Tuning a minibinder against a phage baseplate plug protein

The target is a phage baseplate plug family protein from Fibrobacter, or possibly one domain of it.

Target sequence: MKSYVVPMSVEGSAYFTQTVNLSGQAFSFRFLWNERDQHFYMDVETTDGKKNSVKLVPNNALLGKSSVTDLGDFYLLSQDSSADPEKIEYSQYGSVWNLYWIPFDQEE

Starting binder, 89 residues: MKLENNDPEFQIFTQEGISRKTGKPYKATVVYAFLEDDGIVRPIYIGRFSEYDEAIKKLEELLEEYKDNEENRRIIRRAIRELERLRRQ

Modelled complex:
């Protein structure tokens, strides 16, 4: 499955913004750590729209149906088979659990 | 689910944020290189830098670590050249 890593180096930040190009589309991100529920949330915006307060949970399509884009979705995934999706921690975002952009168009 | 890496060779972008420990704002250049290690291409977080020259120095140090990997060295050199281009702007 064709995928693109969304750079997410938390490195002691509780809040950060960045704009990156993924598969030719520009995405503006805002990442926010929620101390109460111990998850990062993201706001994401393209020229087509935005979606706010997306909770970054493992193994789920994070946008679903939205006006941000119709070209793909984001997934928080781990390549470590021992990673526990029920026990994600601050330091694991961008290391054990990586945010991926996965386009719907998987043709070569 | 198995992922096929289709990432660029490197990414350079601006990050603005707030330190969790100090509460102080920052604006920095972030650099990633997508390098091969043991047959697997992985995102290598080069760092978060306040100055282009710091990022360049870090990548030059990384060249010494990859002296036996010509493809990784090519990618690192391309990232350095892009940083030099950005510095001139």
């Amino acid at each position: 499955m064709k995928s693109y890593v969304v750079p997410m180096s938390v490195e002691g930040s509780a809040y950060f913004t960045q704009t990156v190009n993924l598969s030719g589309q520009a995405f503006s991100f805002r990442f926010l750590w929620n101390e109460r529920d111990q998850h990062f949330y993201m706001d994401v915006e393209t020229t087509d729209g935005k979606k706010n307060s997306v909770k970054l949970v493992p193994n789920n399509a994070l946008l679903g149906k939205s006006s941000v884009t119709d070209l793909g979705d984001f997934y928080l995934l781990s390549q470590d088979s021992s990673a526990d999706p029920e026990k994600i921690e601050y330091s694991q975002y961008g290391s054990v659990w990586n945010l991926y952009w996965i386009p719907f168009d998987q043709e070569e | 689910m198995k992922l096929e890496n289709n990432d660029p060779e490197f990414q350079i972008f601006t990050q603005e944020g707030i330190s969790r420990k100090t509460g102080k704002p920052y604006k920095a250049t972030v650099v990633y290189a997508f390098l091969e290690d043991d047959g697997i291409v992985r995102p290598i977080y080069i760092g978060r830098f306040s100055e282009y020259d710091e990022a360049i120095k870090k990548l030059e140090e990384l060249l010494e670590e990859y002296k036996d990997n010509e493809e990784n060295r090519r990618i690192i050199r391309r990232a350095i050249r892009e940083l030099e281009r950005l510095r001139r702007q």

The site comprises the target's first strand (M1 to V5), a loop (P7 to A14) and the next strand (Y15 to N21), with Y90 and Y100 nearby. The binder's first and second strands pair with these target strands through backbone hydrogen bonds, while its third and fourth meet the loop.

Every structure and binding outcome here comes from computation rather than experiment. Each variant is made from, and compared with, the best design so far, called the template.

How is binding affected by Q11I, T14V and Y32L together?

Result: Negatively, by prediction. In the template, binder Q11 and Y32 both touch target P7 and hydrogen-bond to the target's N21 backbone and S9, respectively, while binder T14 only grazes the site. The variant cannot be placed reliably. Losing those polar groups may matter, but no single mutation can be blamed. The starting design remains the template.

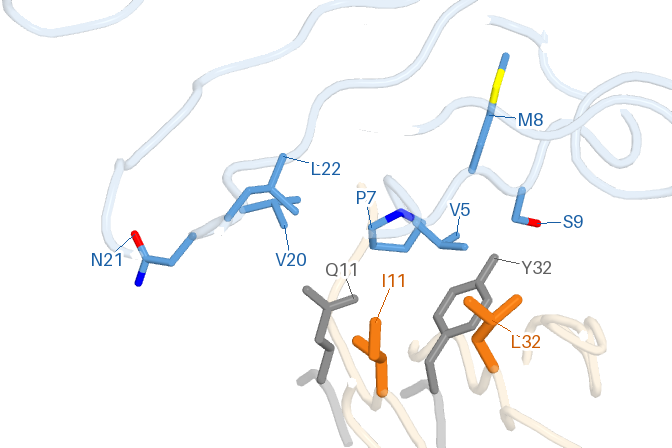
Q11I and Y32L near target P7, S9 and N21, with old side chains gray, new ones orange and target residues blue. Dashes in these pictures mark polar contacts in a single prediction; the text goes by what most predictions agree on, which may be fewer bonds.

Do E4D, D7K and E51N damage the interface?

Result: Yes, predicted binding suffers greatly. Binder E4 pairs with the backbone of target M1 and S3, binder D7 lies against target Y4 and hydrogen-bonds to the V5 backbone, and binder E51 has no lasting contact. No dependable complex emerges for the variant, so disruption along the target's first strand is only an inference. The mutations are dropped.

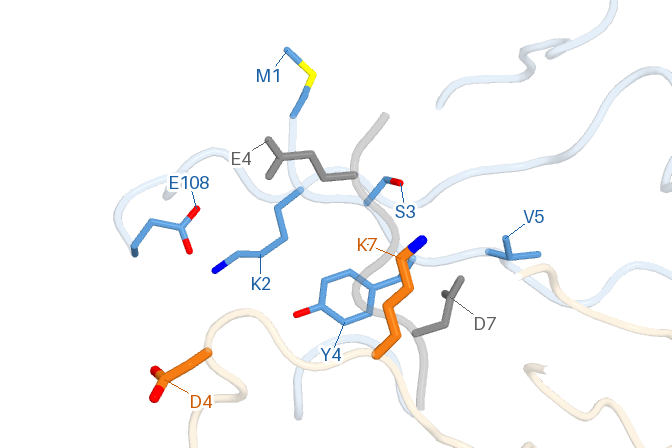
E4D and D7K, overlaid on the template's pose, beside target M1 to V5.

Does D7N alone push the binder's affinity up or down?

Result: Up, in the prediction. In this binder loop, asparagine keeps aspartate's contacts with target Y4 and V5, including the bond to the V5 backbone. Neighbouring binder N6 gains a hydrogen bond to the target S3 backbone, though some packing elsewhere is lost. A neutral amide, able to both donate and accept hydrogen bonds, plausibly suits a strand edge better than a charge. D7N joins the template.

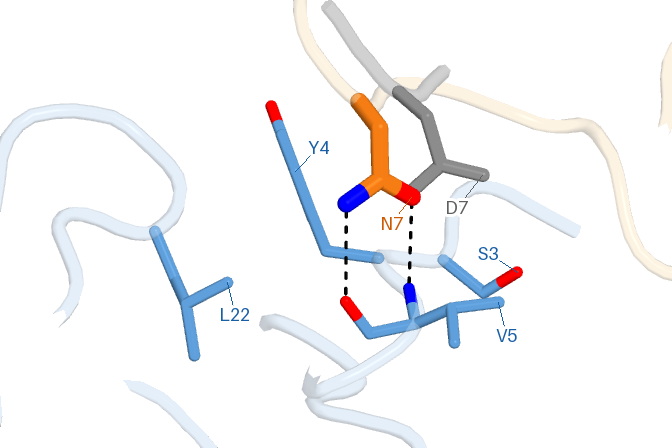
D7N beside target S3, Y4 and V5.

Does Y45R give better affinity than the template has?

Result: No, poorer predicted affinity. On the binder's fourth strand, Y45 rests against target S9 and E11 and hydrogen-bonds to E11. Arginine keeps the S9 contact and forms a salt bridge with E11, but no longer packs against it. An exposed charge pair may be worth less here than a ring's flat surface. Y45 stays.

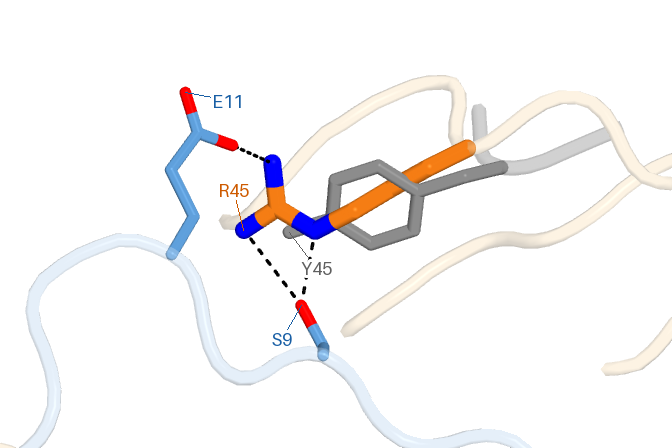
Y45R next to target S9 and E11.

Which bin fits E4D with Y45R: stronger binder, weaker binder or no change?

Result: Weaker binder, as modelled. Binder D4 preserves the strand pairing and adds packing and a hydrogen bond with target M1. Binder R45 again trades tyrosine's contacts with target E11 for a salt bridge. Whatever D4 offers apparently fails to offset the arginine, and the template is unchanged.

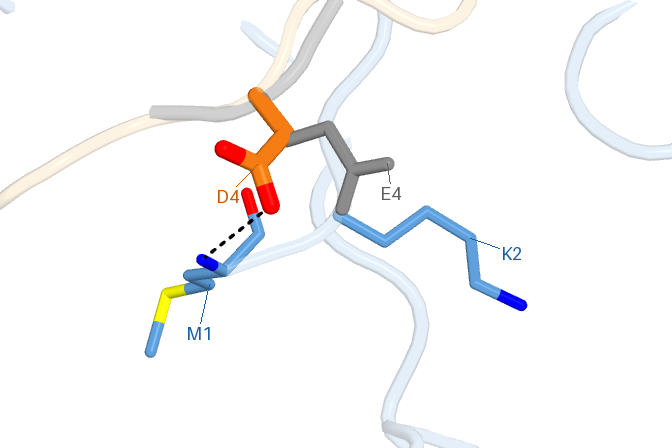
E4D next to target M1 and K2.

How is binding affected by L3F and R48T?

Result: Negatively, according to the computation. On the binder's first strand, L3 nestles against target S3 and Y100, whereas phenylalanine touches M1 instead. On the fourth, R48 hydrogen-bonds to the target E11 backbone, whereas the shorter threonine makes no persistent contact. Binder Y26, Y32 and Y45 also lose hydrogen bonds to the target loop. Either mutation could be responsible, and neither is kept.

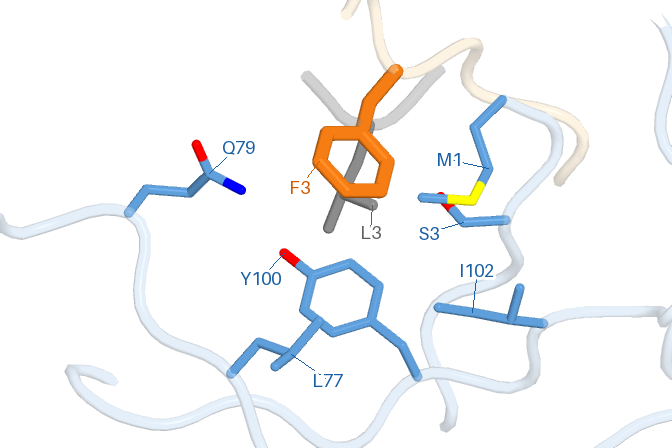
L3F among target M1, S3, L77 and Y100.

Do E4D, E16N and R20N damage the interface?

Result: No, they are predicted to benefit binding greatly. Binder D4 again adds contacts with target M1, and N16 maintains the second strand's pairing with target T17. In the following binder loop, N20 gives up arginine's salt bridge with target E35 but hydrogen-bonds to target Y90 and the A14 backbone. A short amide may fit this spot more closely, although the gain belongs to the set. All three enter the template.

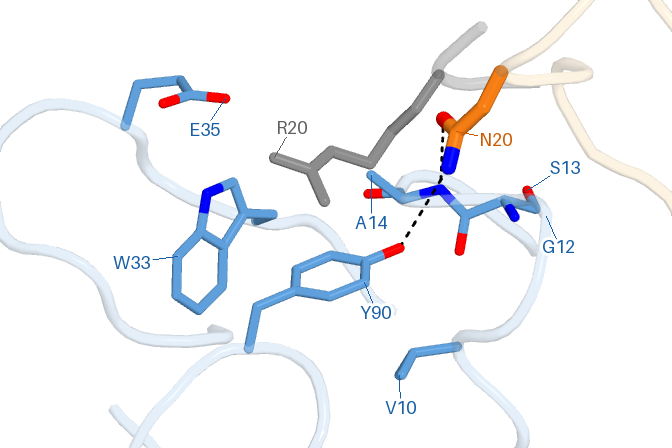
R20N among target G12, S13, A14, E35 and Y90.

Do D4R, N7D and Y26H push affinity up or down?

Result: Far down, by prediction. Binder R4 keeps the backbone pairing but loses aspartate's extra contacts with target M1. N7D retains its contacts yet undoes an earlier improvement. On the binder's third strand, Y26 touches and hydrogen-bonds to target S13, which the smaller histidine seems unable to reach. Each may contribute, and the template stands.

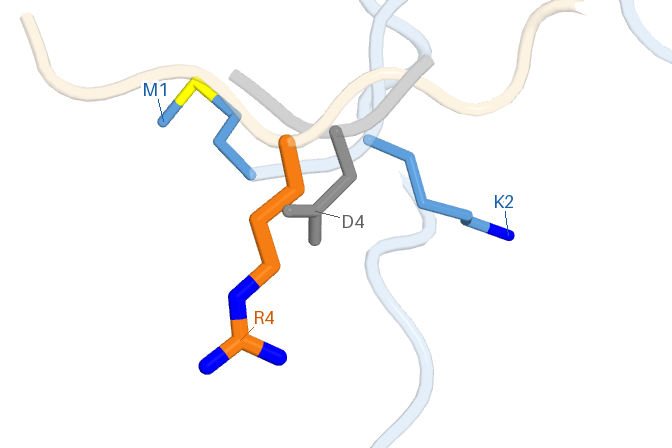
D4R beside target M1 and K2.

Does S19T give better affinity than the template has?

Result: No, much poorer predicted affinity. On the binder's second strand, serine and threonine alike only brush target G12, and binder Q11 and Y45 even regain contacts. The contacts do not explain this loss. S19 stays.

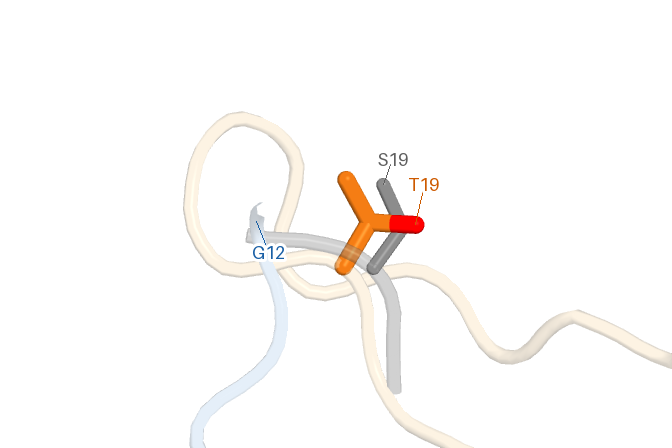
S19T beside target G12.

Do Q15Y, Y32A and Y45F make a stronger binder, a weaker binder or no difference?

Result: A far weaker binder, as computed. In the template, binder Q15 lies against target F16 and hydrogen-bonds to Q18, binder Y32 covers target P7 and bonds to the M8 and S9 backbone, and binder Y45 touches target S9. The variant has no trustworthy placement. Removing the ring at 32 or crowding position 15 could be the cause, but neither is isolated. The set is discarded.

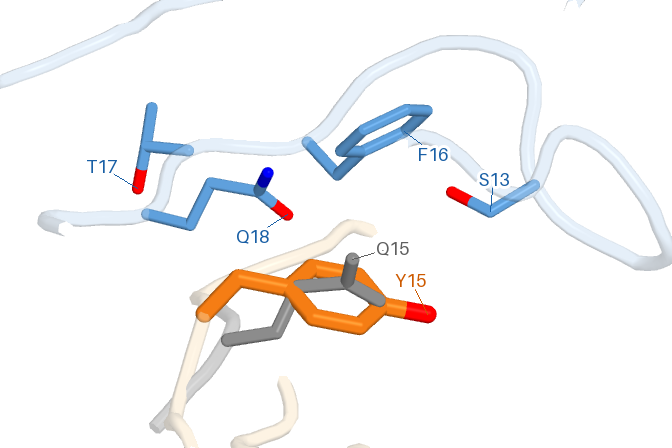
Q15Y, overlaid on the template's pose, near target F16, T17 and Q18.

How is binding affected by Y32F and Y45F?

Result: Positively, in the prediction. Binder F32 loses tyrosine's hydrogen bonds but now lies against target M8 and S9 as well as P7. Binder F45 touches target E11 in addition to S9, and binder R48 gains a bond to the target S9 backbone. Together, the rings seem to settle against the loop better without their hydroxyls. Both mutations join the template.

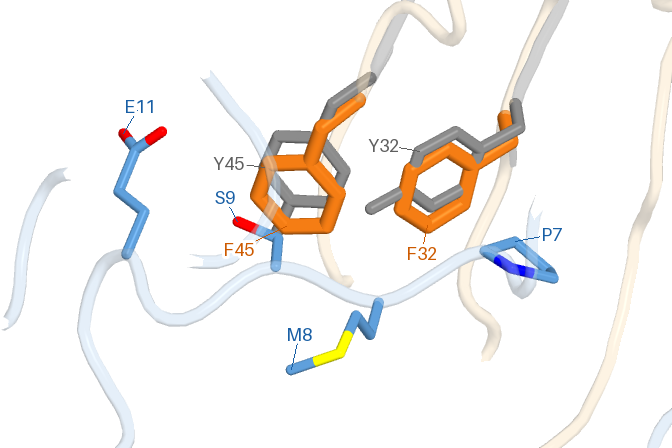
Y32F and Y45F along target P7, M8, S9 and E11.

Does N7K damage the interface?

Result: Yes, modelled binding suffers severely. Lysine loses asparagine's contacts with target Y4 and V5, including the hydrogen bond, and binder K2 and L3 lose contacts at the start of that target strand. A long, charged side chain apparently cannot replace the compact amide in securing this edge. N7 stays.

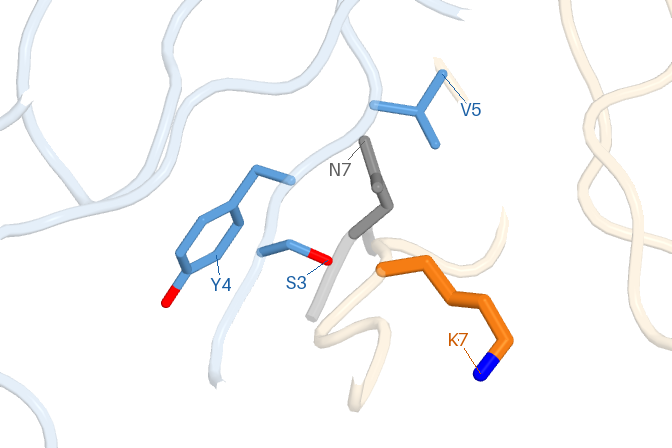
N7K beside target S3, Y4 and V5.

Do N16E and N20R push affinity up or down?

Result: Sharply down, as predicted. These reversions replace binder N16, paired with target T17, and binder N20, bonded to target A14 and Y90. The variant's position on the target is uncertain, so its contacts cannot be read. Since binder D4 is still present, one or both asparagines appear important in their own right. The template keeps both.

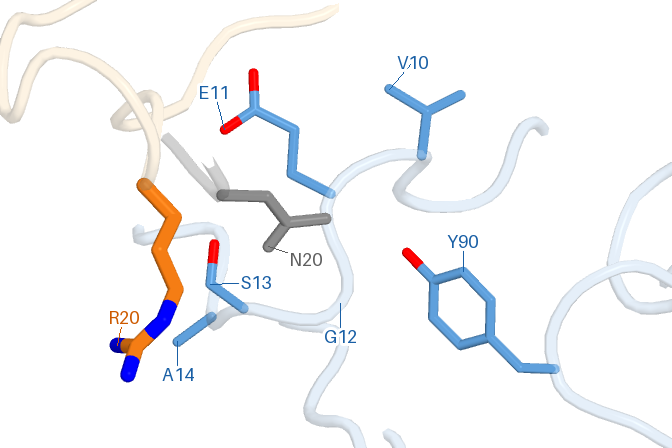
N20R near target G12, S13, A14 and Y90.

Does R48F give better affinity than the template has?

Result: No, far poorer affinity is expected. Binder R48 donates hydrogen bonds to the backbone of target S9 and E11, while phenylalanine, whose side chain has no donor, merely touches G12. Binder Y26 also loses its bond to target S13, and binder F45 its contact with target E11. The loop's backbone oxygens probably call for a long donor here. R48 stays.

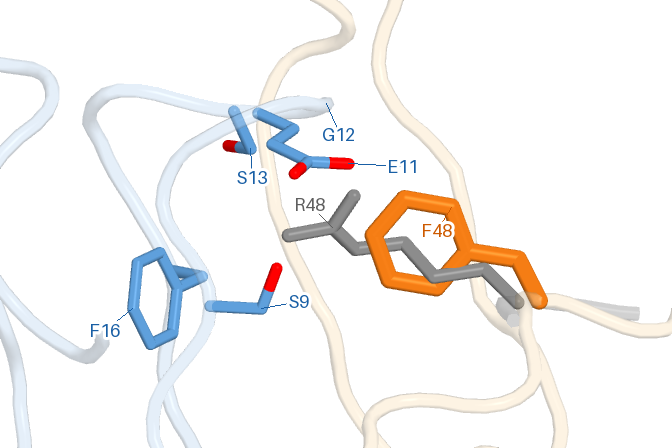
R48F near target S9, E11, G12 and S13.

Which bin fits Q11K, N16Y and F32L: stronger binder, weaker binder or no change?

Result: Weaker binder, by prediction, and it docks differently. Binder Q11 only skims the target, whereas K11 reaches target L77 and the S78 backbone. Binder Y16 loses the pairing with target T17, and residue 32 leaves the target loop for Y75, L77 and I102. Because the whole binder moves, these contacts say little about any one mutation. None is kept.

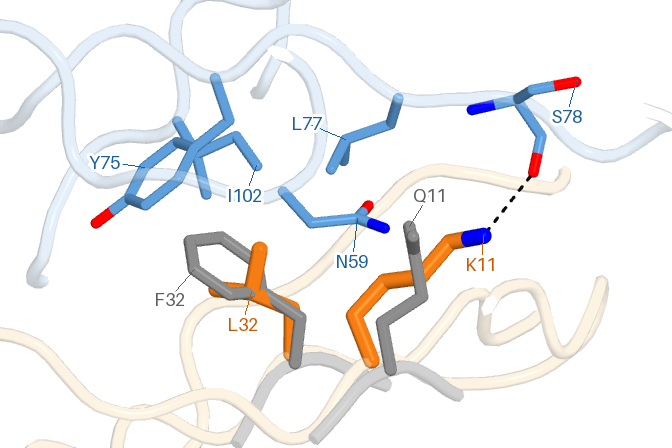
F32L and Q11K, with the template laid onto the variant's pose, near target Y75, L77, S78 and I102.

How is binding affected by F13N, Q15W and I18S?

Result: Very negatively, as modelled. All three sit on the binder's second strand, where F13 covers target P7, Q18 and V20, Q15 bonds to target Q18, and I18 rests against target Y15. No reliable arrangement is found for the variant. Small polar residues at 13 and 18 probably remove useful hydrophobic surface, and tryptophan may crowd position 15, but the effects cannot be separated. The template stands.

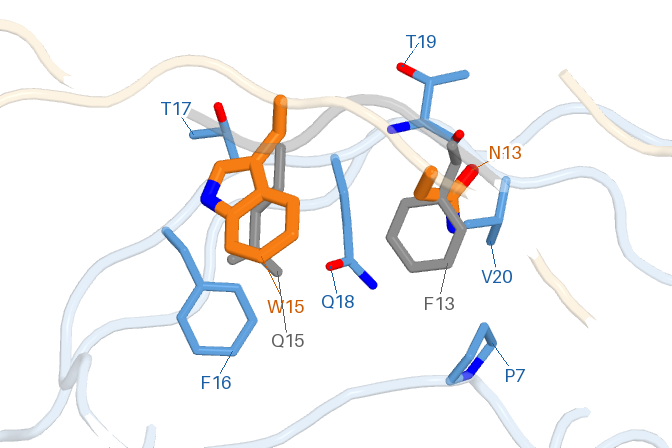
Q15W and F13N, overlaid on the template's pose, near target P7, F16, Q18 and V20.

The best design overall carries E4D, D7N, E16N, R20N, Y32F and Y45F. It is predicted to bind far better than the starting design, and its interface is modelled with confidence.

Final sequence: MKLDNNNPEFQIFTQNGISNKTGKPYKATVVFAFLEDDGIVRPIFIGRFSEYDEAIKKLEELLEEYKDNEENRRIIRRAIRELERLRRQ

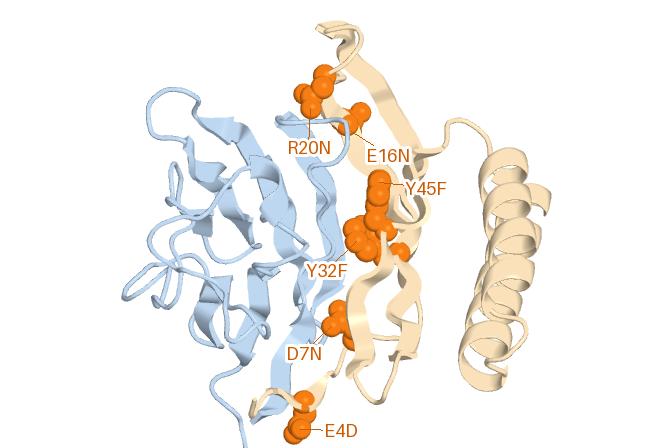
The final complex, with the target pale blue, the binder pale orange and side chains that differ from the start as orange spheres.

The predictions favor a binder that pairs with both target strands and has short polar side chains close to their backbones. Along the target's first strand, that means binder D4, N6 and especially a neutral amide at 7, with L3 against target S3 and Y100. Along the second, they favor binder N16 and N20 as a pair, with N20 bonding to target A14 and Y90. Hydrophobic F13 and I18 and polar Q15 complete that face of the binder, though none is tested alone.

Against the target loop, the predictions favor phenylalanines at binder 32 and 45, Y26 reaching target S13, and R48 donating hydrogen bonds to the backbone. They disfavor a charge at binder 7, arginine at 45, phenylalanine at 48 and, for reasons the contacts leave open, threonine at 19. Every variant lacking a ring at 32 also fares worse, although always alongside other mutations. On this site, close packing and hydrogen bonds to the backbone appear to serve predicted binding better than salt bridges to target E11 or E35.